Changing a minibinder against a DUF952 domain-containing protein

Target, a bacterial DUF952 domain-containing protein: MSDRIIYHITSAQEWDLAQSQGEYEPRQFAAEGFIHCSHAHQLEAVMKRFFQGQTDLVVLEINSAALKCDVIEENLEGGAELYPHIYGKLPLDAVIDCKYF

Starting binder: MSLEEAKEDFAEKLDFIFEEGRETFRKNPKILPYGRRRFMYMFYNSMYFYEEQGISEEDFEELAEKFERRADRVIEELAEEAAR

Predicted complex (target, then binder):
Amino acid sequence: MSDRIIYHITSAQEWDLAQSQGEYEPRQFAAEGFIHCSHAHQLEAVMKRFFQGQTDLVVLEINSAALKCDVIEENLEGGAELYPHIYGKLPLDAVIDCKYF
Amino acid sequence: MSLEEAKEDFAEKLDFIFEEGRETFRKNPKILPYGRRRFMYMFYNSMYFYEEQGISEEDFEELAEKFERRADRVIEELAEEAAR
Repeated sequence: MSDRIIYHITSAQEWDLAQSQGEYEPRQFAAEGFIHCSHAHQLEAVMKRFFQGQTDLVVLEINSAALKCDVIEENLEGGAELYPHIYGKLPLDAVIDCKYF
Repeated sequence: MSLEEAKEDFAEKLDFIFEEGRETFRKNPKILPYGRRRFMYMFYNSMYFYEEQGISEEDFEELAEKFERRADRVIEELAEEAAR
């Protein structure tokens, strides 16, 4: 059950835009082709590594079982852990909660 | 490490990226349309370490072009395999 829940960190600005458009496509999706996600225990490290000093962040809680595209656990950056990657756009009905920071 | 050692080490890293990619795309053929972008993402993430070792921006641009062409060939091969 909990292994179906994954998390994505974005900006309040991008999340507001997504809600107005009806789907979430982060700025780098066109160039990268996937959405970076984390398991719950990985969030603190990702926040420190990639989002230090940034404000107005939103953490999206995603039900990966609601996705029709592939979600693959993989290491694309050369670290020690595998992270979930969503290979497709994120429909809003897969987002079950969001928390502003 | 020396510049020549860094270039050889980077080449080995790039070969590994293609072998990992082949394994992943064979297991997950539906993500193959994202394959080129995935390969290039891994290339640029690897590049930062080797930039510190003295490989020039010009050399990186040449390597990126060669890597991209090889990535296109690998993806074409995998698409043909999946179609059989």

Every structure and binding effect described here is a computational prediction, not a measurement.

Step 1. Is binding to the target enhanced by changing the binder with N28H and N45V? Prediction: Yes, greatly enhanced. H28, in a loop, rests against target I72, and V45, in helix 2, against target E77, as the asparagines do. Binder Y34 gains contact with target F29, while binder R38 leaves target L76. Less polar side chains may suit these spots, though neither change is tested alone. This variant becomes the reference, the best design so far, on which later changes are made.

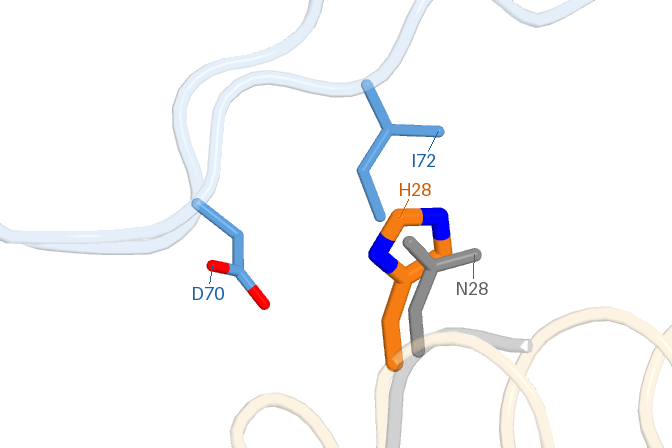
N28H near target D70 and I72, with the old side chain gray, the new one orange and target residues blue. The close-ups each come from a single predicted structure, whose polar contacts are dashed; only those that persist from model to model count as bonds in the text.

Step 2. Do Y41H and M42V hurt or help binding? Prediction: They hurt. In helix 2, Y41 lies against target E32, F34, H36, L76 and E77. Histidine keeps a hydrogen bond to E77 and adds one to the L76 backbone, but loses E32 and H36. V42 only grazes target L76, which methionine covers. The smaller side chains probably leave too much surface unfilled, and both are dropped.

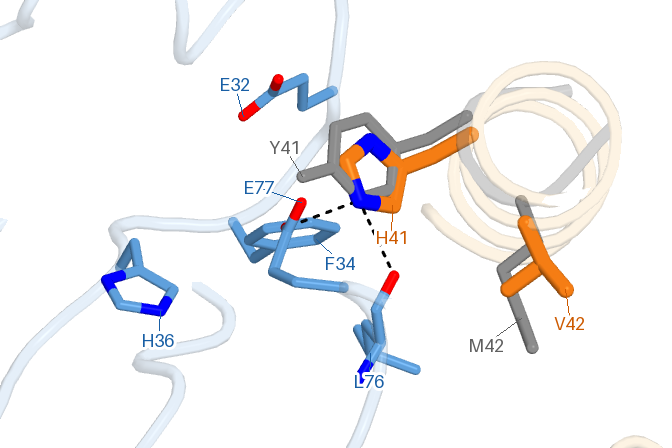
Y41H and M42V with target E32, F34, H36, L76 and E77.

Step 3. Are K30R, R37P and A64R deleterious to binding? Prediction: No, they are about neutral. In helix 2, R30 turns a glancing contact with target D70 into a salt bridge. P37 stays against target E32 and G33 but loses A31 and a hydrogen bond to the A30 backbone, while binder R38 gains a backbone hydrogen bond with target E32. Position 64, in helix 3, has no lasting contact either way. Gains and losses may cancel, and the reference stands.

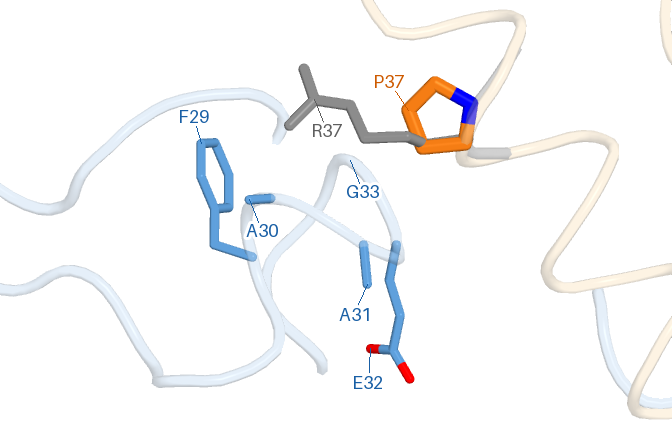
R37P beside target residues F29 through G33.

Step 4. What binding outcome is expected from Y41R and M42W? Prediction: Likely much impaired relative to the reference. The variant has no reliable placement on the target, so its contacts are unknown. Arginine presumably cannot replace the tyrosine ring against target F34 and H36, and tryptophan may crowd target L76. Neither is kept.

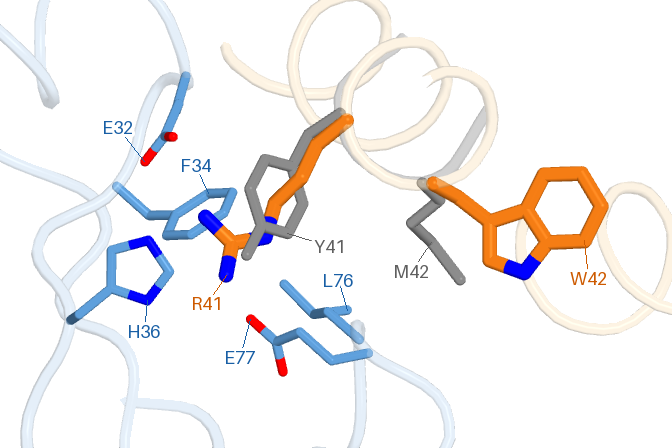
Y41R and M42W overlaid on the reference pose, near target F34, H36 and L76.

Step 5. Would I31F with Y34F make a stronger or a weaker candidate? Prediction: Much weaker, it seems. In the reference, I31 fits against target D70, I72 and Y87, and Y34, a turn along helix 2, against target F29, G33 and Y87. The variant finds no convincing binding position and is discarded. The bulkier ring at 31, the missing hydroxyl at 34 or both could be responsible.

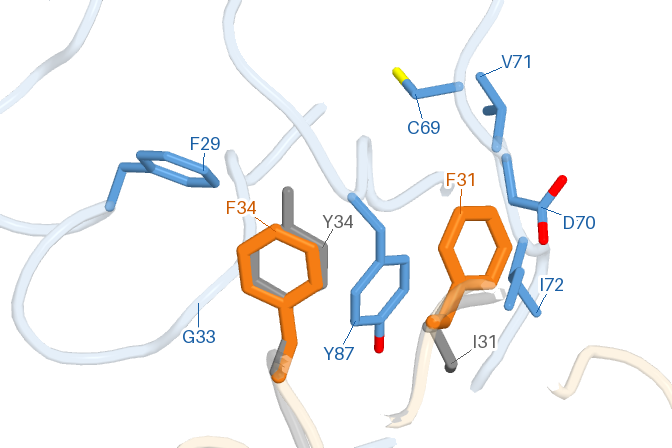
I31F and Y34F overlaid on the reference pose, near target F29, G33, I72 and Y87.

Step 6. Gain, loss or no change from R38Y and Y41L? Prediction: A large loss. In the reference, R38 reaches from helix 2 to form a salt bridge with target E74 and a hydrogen bond with target Y87. Tyrosine lacks that charge, and leucine at 41 lacks both the ring and the hydroxyl of Y41. Either loss might explain why no dependable complex emerges. The reference stays.

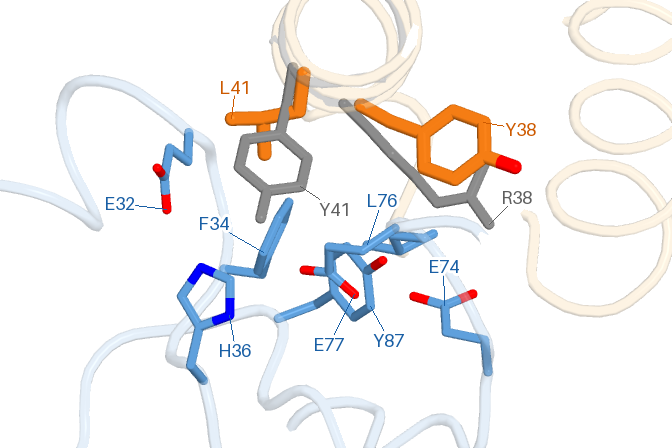
R38Y and Y41L overlaid on the reference pose, near target F34, E74, E77 and Y87.

Step 7. Is binding enhanced by the Y34W, F49Y variant? Prediction: No, sharply diminished. W34 keeps the contacts with target F29, G33 and Y87, adding G88 and a hydrogen bond to the G33 backbone. Farther along helix 2, position 49 loses only a faint touch on target E77. The contacts do not explain this result, and neither change is carried forward.

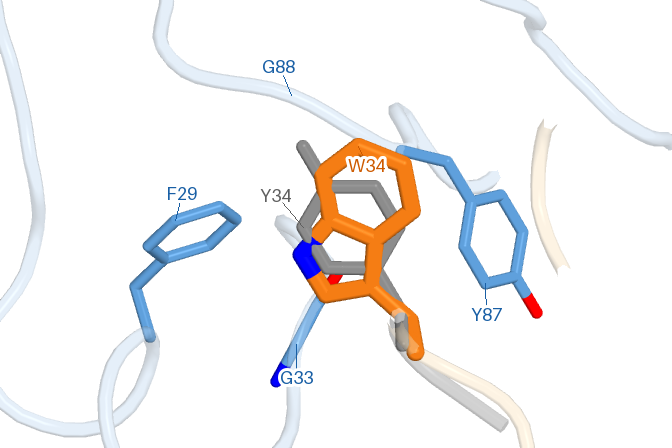
Y34W with target F29, G33, Y87 and G88.

Step 8. Do R37P, M42Q and Y48E hurt or help binding? Prediction: They help. P37 again gives up target A30 and A31 while staying on E32 and G33. Q42 meets target L76 as methionine does, and binder R38 regains that leucine. Position 48, also in helix 2, makes no steady contact before or after. No single change can take the credit, and all three enter the new reference.

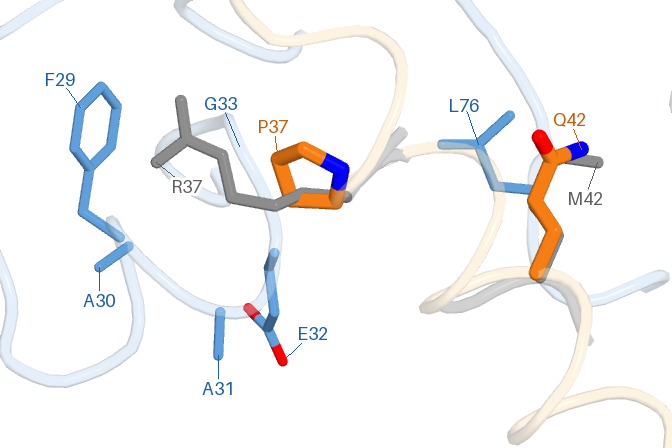
R37P and M42Q with target F29 through G33 and L76.

Step 9. Are K30E, P37Y and Y41F deleterious to binding? Prediction: Yes, severely. The variant cannot be placed with confidence. E30 puts a negative charge where lysine pairs with target D70, Y37 may be too large beside target E32 and G33, and F41 cannot hydrogen-bond to target E77. Any of these could contribute, and none is kept.

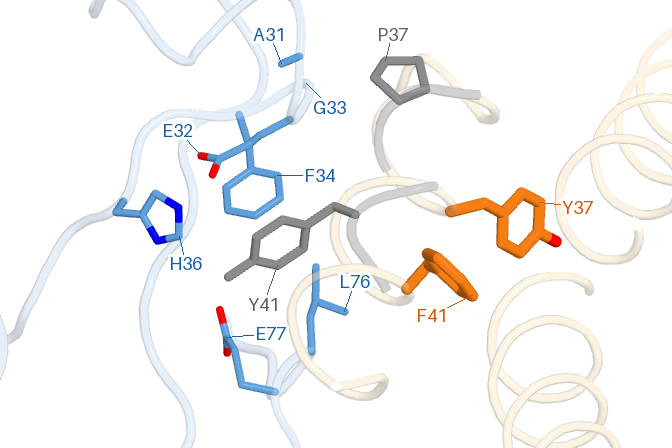
P37Y and Y41F overlaid on the reference pose, near target E32, G33, F34 and E77.

Step 10. What binding outcome is expected from K30R and Y44R? Prediction: Likely comparable to the reference. R30 preserves the salt bridge with target D70 and adds a hydrogen bond to the backbone of target K68. In helix 2, R44 bonds to the backbone of target A31, whereas Y44 has no steady partner. The extra bonds bring no evident benefit, so the reference is unchanged.

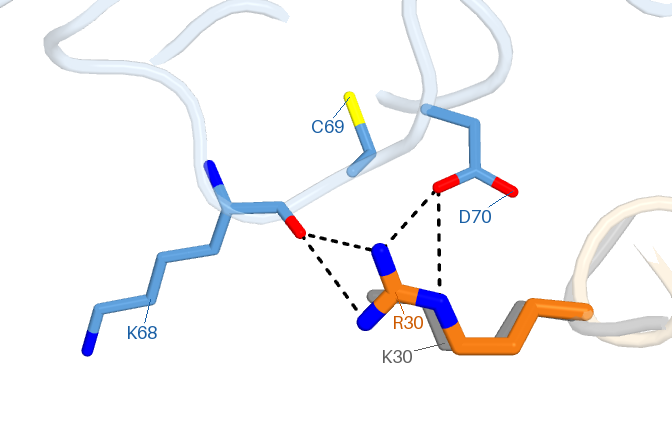
K30R with target K68, C69 and D70.

Step 11. Would E20Q, H28T and V45M make a stronger or a weaker candidate? Prediction: Far weaker, it seems. Q20, in helix 1, removes a negative charge near target E74, and M45 reaches target F50 as well as E77. However, T28 scarcely meets target I72, and binder I31, Y34 and P37 lose target D70, F29 and G33, respectively. That loosening probably outweighs any local gain. The variant is set aside.

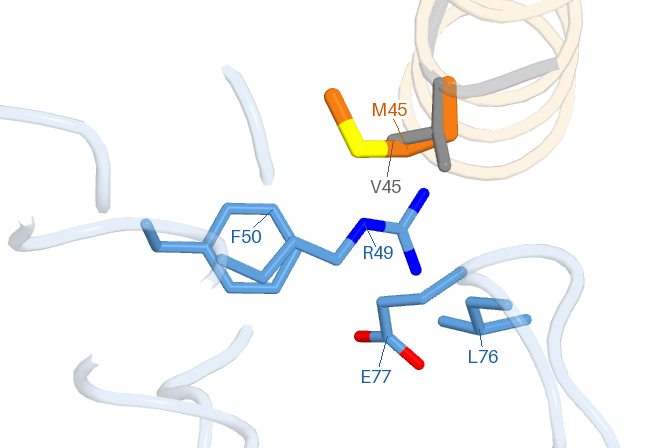
V45M near target R49, F50, L76 and E77, with the old binder overlaid on the new pose.

Step 12. Gain, loss or no change from D15E and R73E? Prediction: Gain. Neither position 15, in helix 1, nor 73, in helix 3, steadily touches the target before or after, so contacts offer no explanation. An effect on the binder's own helices or overall charge is possible. Both changes join the reference.

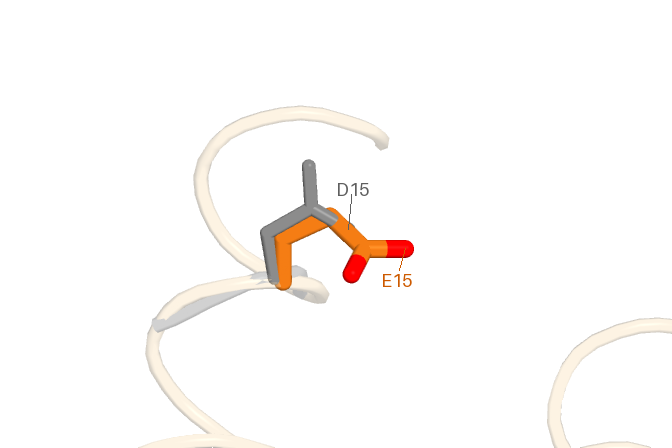
D15E, with no target residue close enough to draw.

Step 13. Is binding enhanced by the H28W, K30Q variant? Prediction: No, greatly diminished. W28 still lies on target I72. Q30 hydrogen-bonds to target D70 but lacks lysine's salt bridge and its bond to the target K68 backbone. Binder R38 also loses its backbone bond with target E32, although binder E20 no longer sits near target E74. The lost charge is a plausible cause, as is tryptophan's bulk. The reference holds.

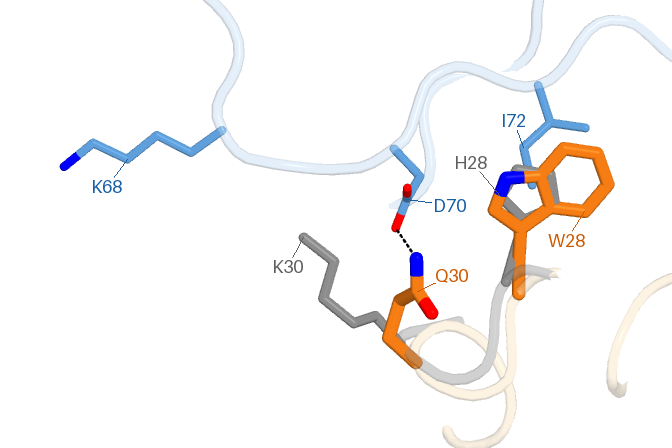
H28W and K30Q with target K68, D70 and I72.

Step 14. Do E20S, T24I and R38Y hurt or help binding? Prediction: They hurt badly. No trustworthy placement is found. In the reference, E20 faces a like charge and T24, also in helix 1, merely brushes target I72 and E74, whereas R38 engages target E32, E74, L76 and Y87. Suspicion falls on R38Y, as in step 6, though it is never isolated. All three are dropped.

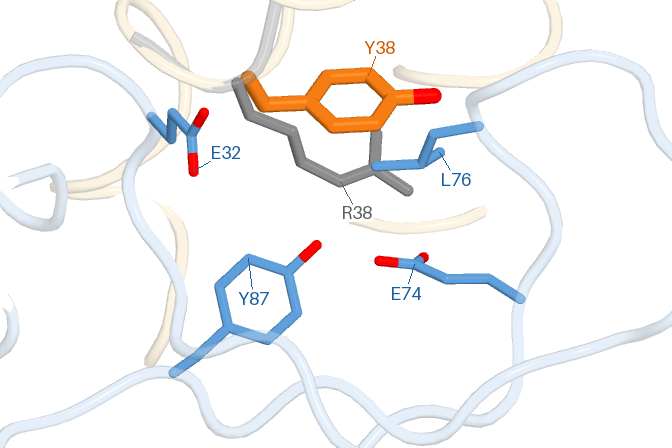
R38Y overlaid on the reference pose, near target E32, E74, L76 and Y87.

Step 15. Are K30H and Q42S deleterious to binding? Prediction: Yes, strongly. Histidine, shorter than lysine and mostly uncharged, loses the salt bridge with target D70 and the bond to target K68. Serine hardly reaches target L76, where glutamine sits snugly. Both side chains appear to fall short of their partners, and neither is kept.

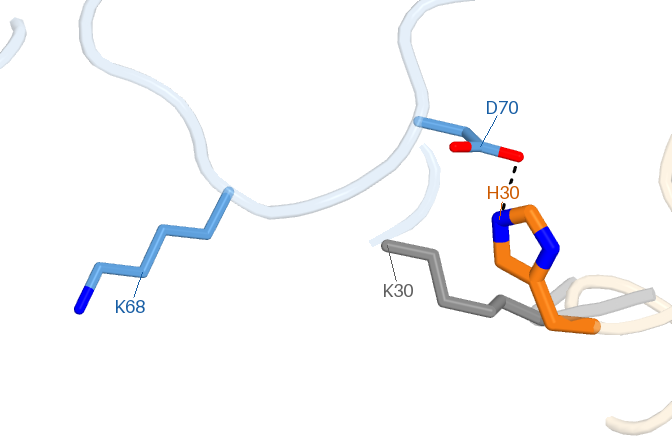
K30H with target K68 and D70.

Step 16. What binding outcome is expected from I31R and V45K? Prediction: Likely much impaired relative to the reference. Positive charges might seem suited to the nearby target D70 and E77, yet no credible complex results. I31 also touches target I72 and Y87, where burying a charge could be costly, and lysine may not reproduce valine's fit against target E77. The reference remains.

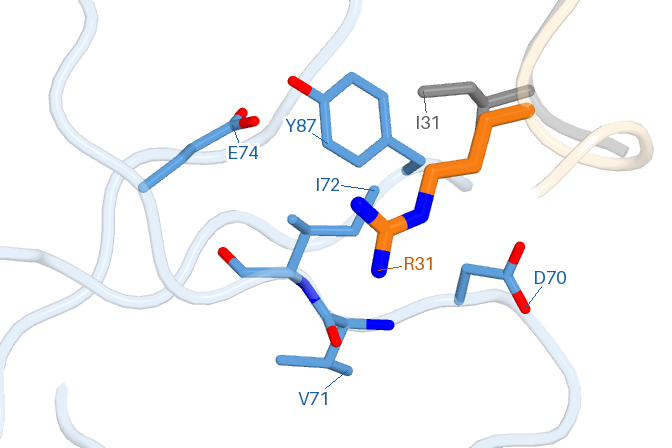
I31R overlaid on the reference pose, near target D70, I72, E74 and Y87.

Step 17. Would E20A with P37L make a stronger or a weaker candidate? Prediction: Much weaker, it seems. The variant's position on the target is uncertain. P37 nestles against target A31, E32 and G33, where leucine may fit poorly, though size alone is an unlikely reason because arginine is tolerated. A20 removes an apparent repulsion with target E74, but may carry a cost of its own. Both are discarded.

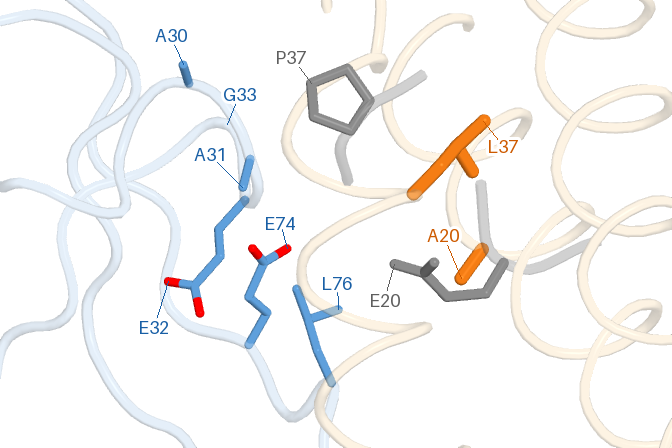
E20A and P37L overlaid on the reference pose, near target A31, E32, G33 and E74.

Step 18. Gain, loss or no change from E20A and Y34I? Prediction: A large loss. A20 has no lasting contact, and I34 keeps target Y87 but loses F29 and G33. Binder R38 gains target F34, but binder I31 slips off target D70 and I72, and binder P37 off target G33. The tyrosine may help seat this whole stretch of helix 2. The reference is retained.

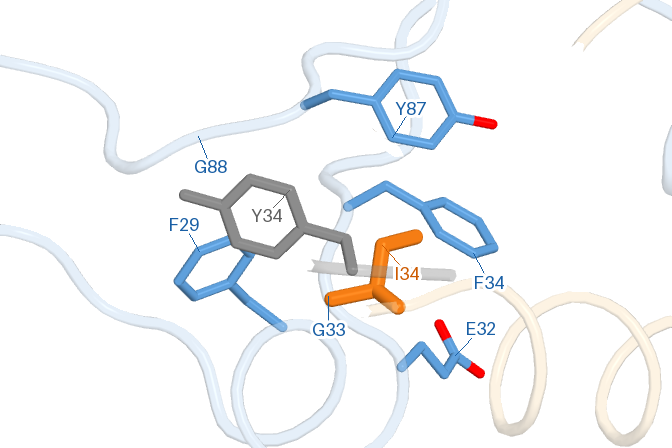
Y34I with target F29, G33, F34 and Y87.

The best design overall is the reference from step 12, carrying D15E, N28H, R37P, M42Q, N45V, Y48E and R73E. It is predicted to bind far better than the starting binder, with a confidently modelled interface.

Final binder: MSLEEAKEDFAEKLEFIFEEGRETFRKHPKILPYGRPRFMYQFYVSMEFYEEQGISEEDFEELAEKFERRADEVIEELAEEAAR

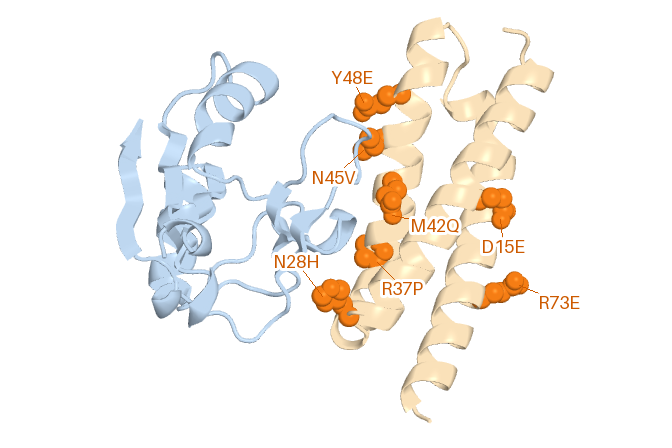
The final complex, with the target pale blue, the binder pale orange and side chains that differ from the start as orange spheres.

What does this target want from a binder? The predictions favor an interface carried by helix 2. They favor lysine or arginine at 30 for target D70, and arginine at 38 for target E74 and Y87. Around those charges they favor isoleucine at 31 against target I72 and Y87, tyrosine at 34 against target F29, G33 and Y87, and tyrosine at 41 to cover target F34, H36 and L76 while bonding to E77. Binder H28, P37, Q42 and V45 complete the preferred surface.

Because the changes come in groups, advice on any single position is an inference. The predictions disfavor removing the positive charge at 30 or 38, replacing either key tyrosine, putting a ring or a charge at 31, using leucine or tyrosine at 37, and shortening 42. Even binder E20, despite its like-charged neighbor on the target, is replaced only in variants predicted to fare far worse.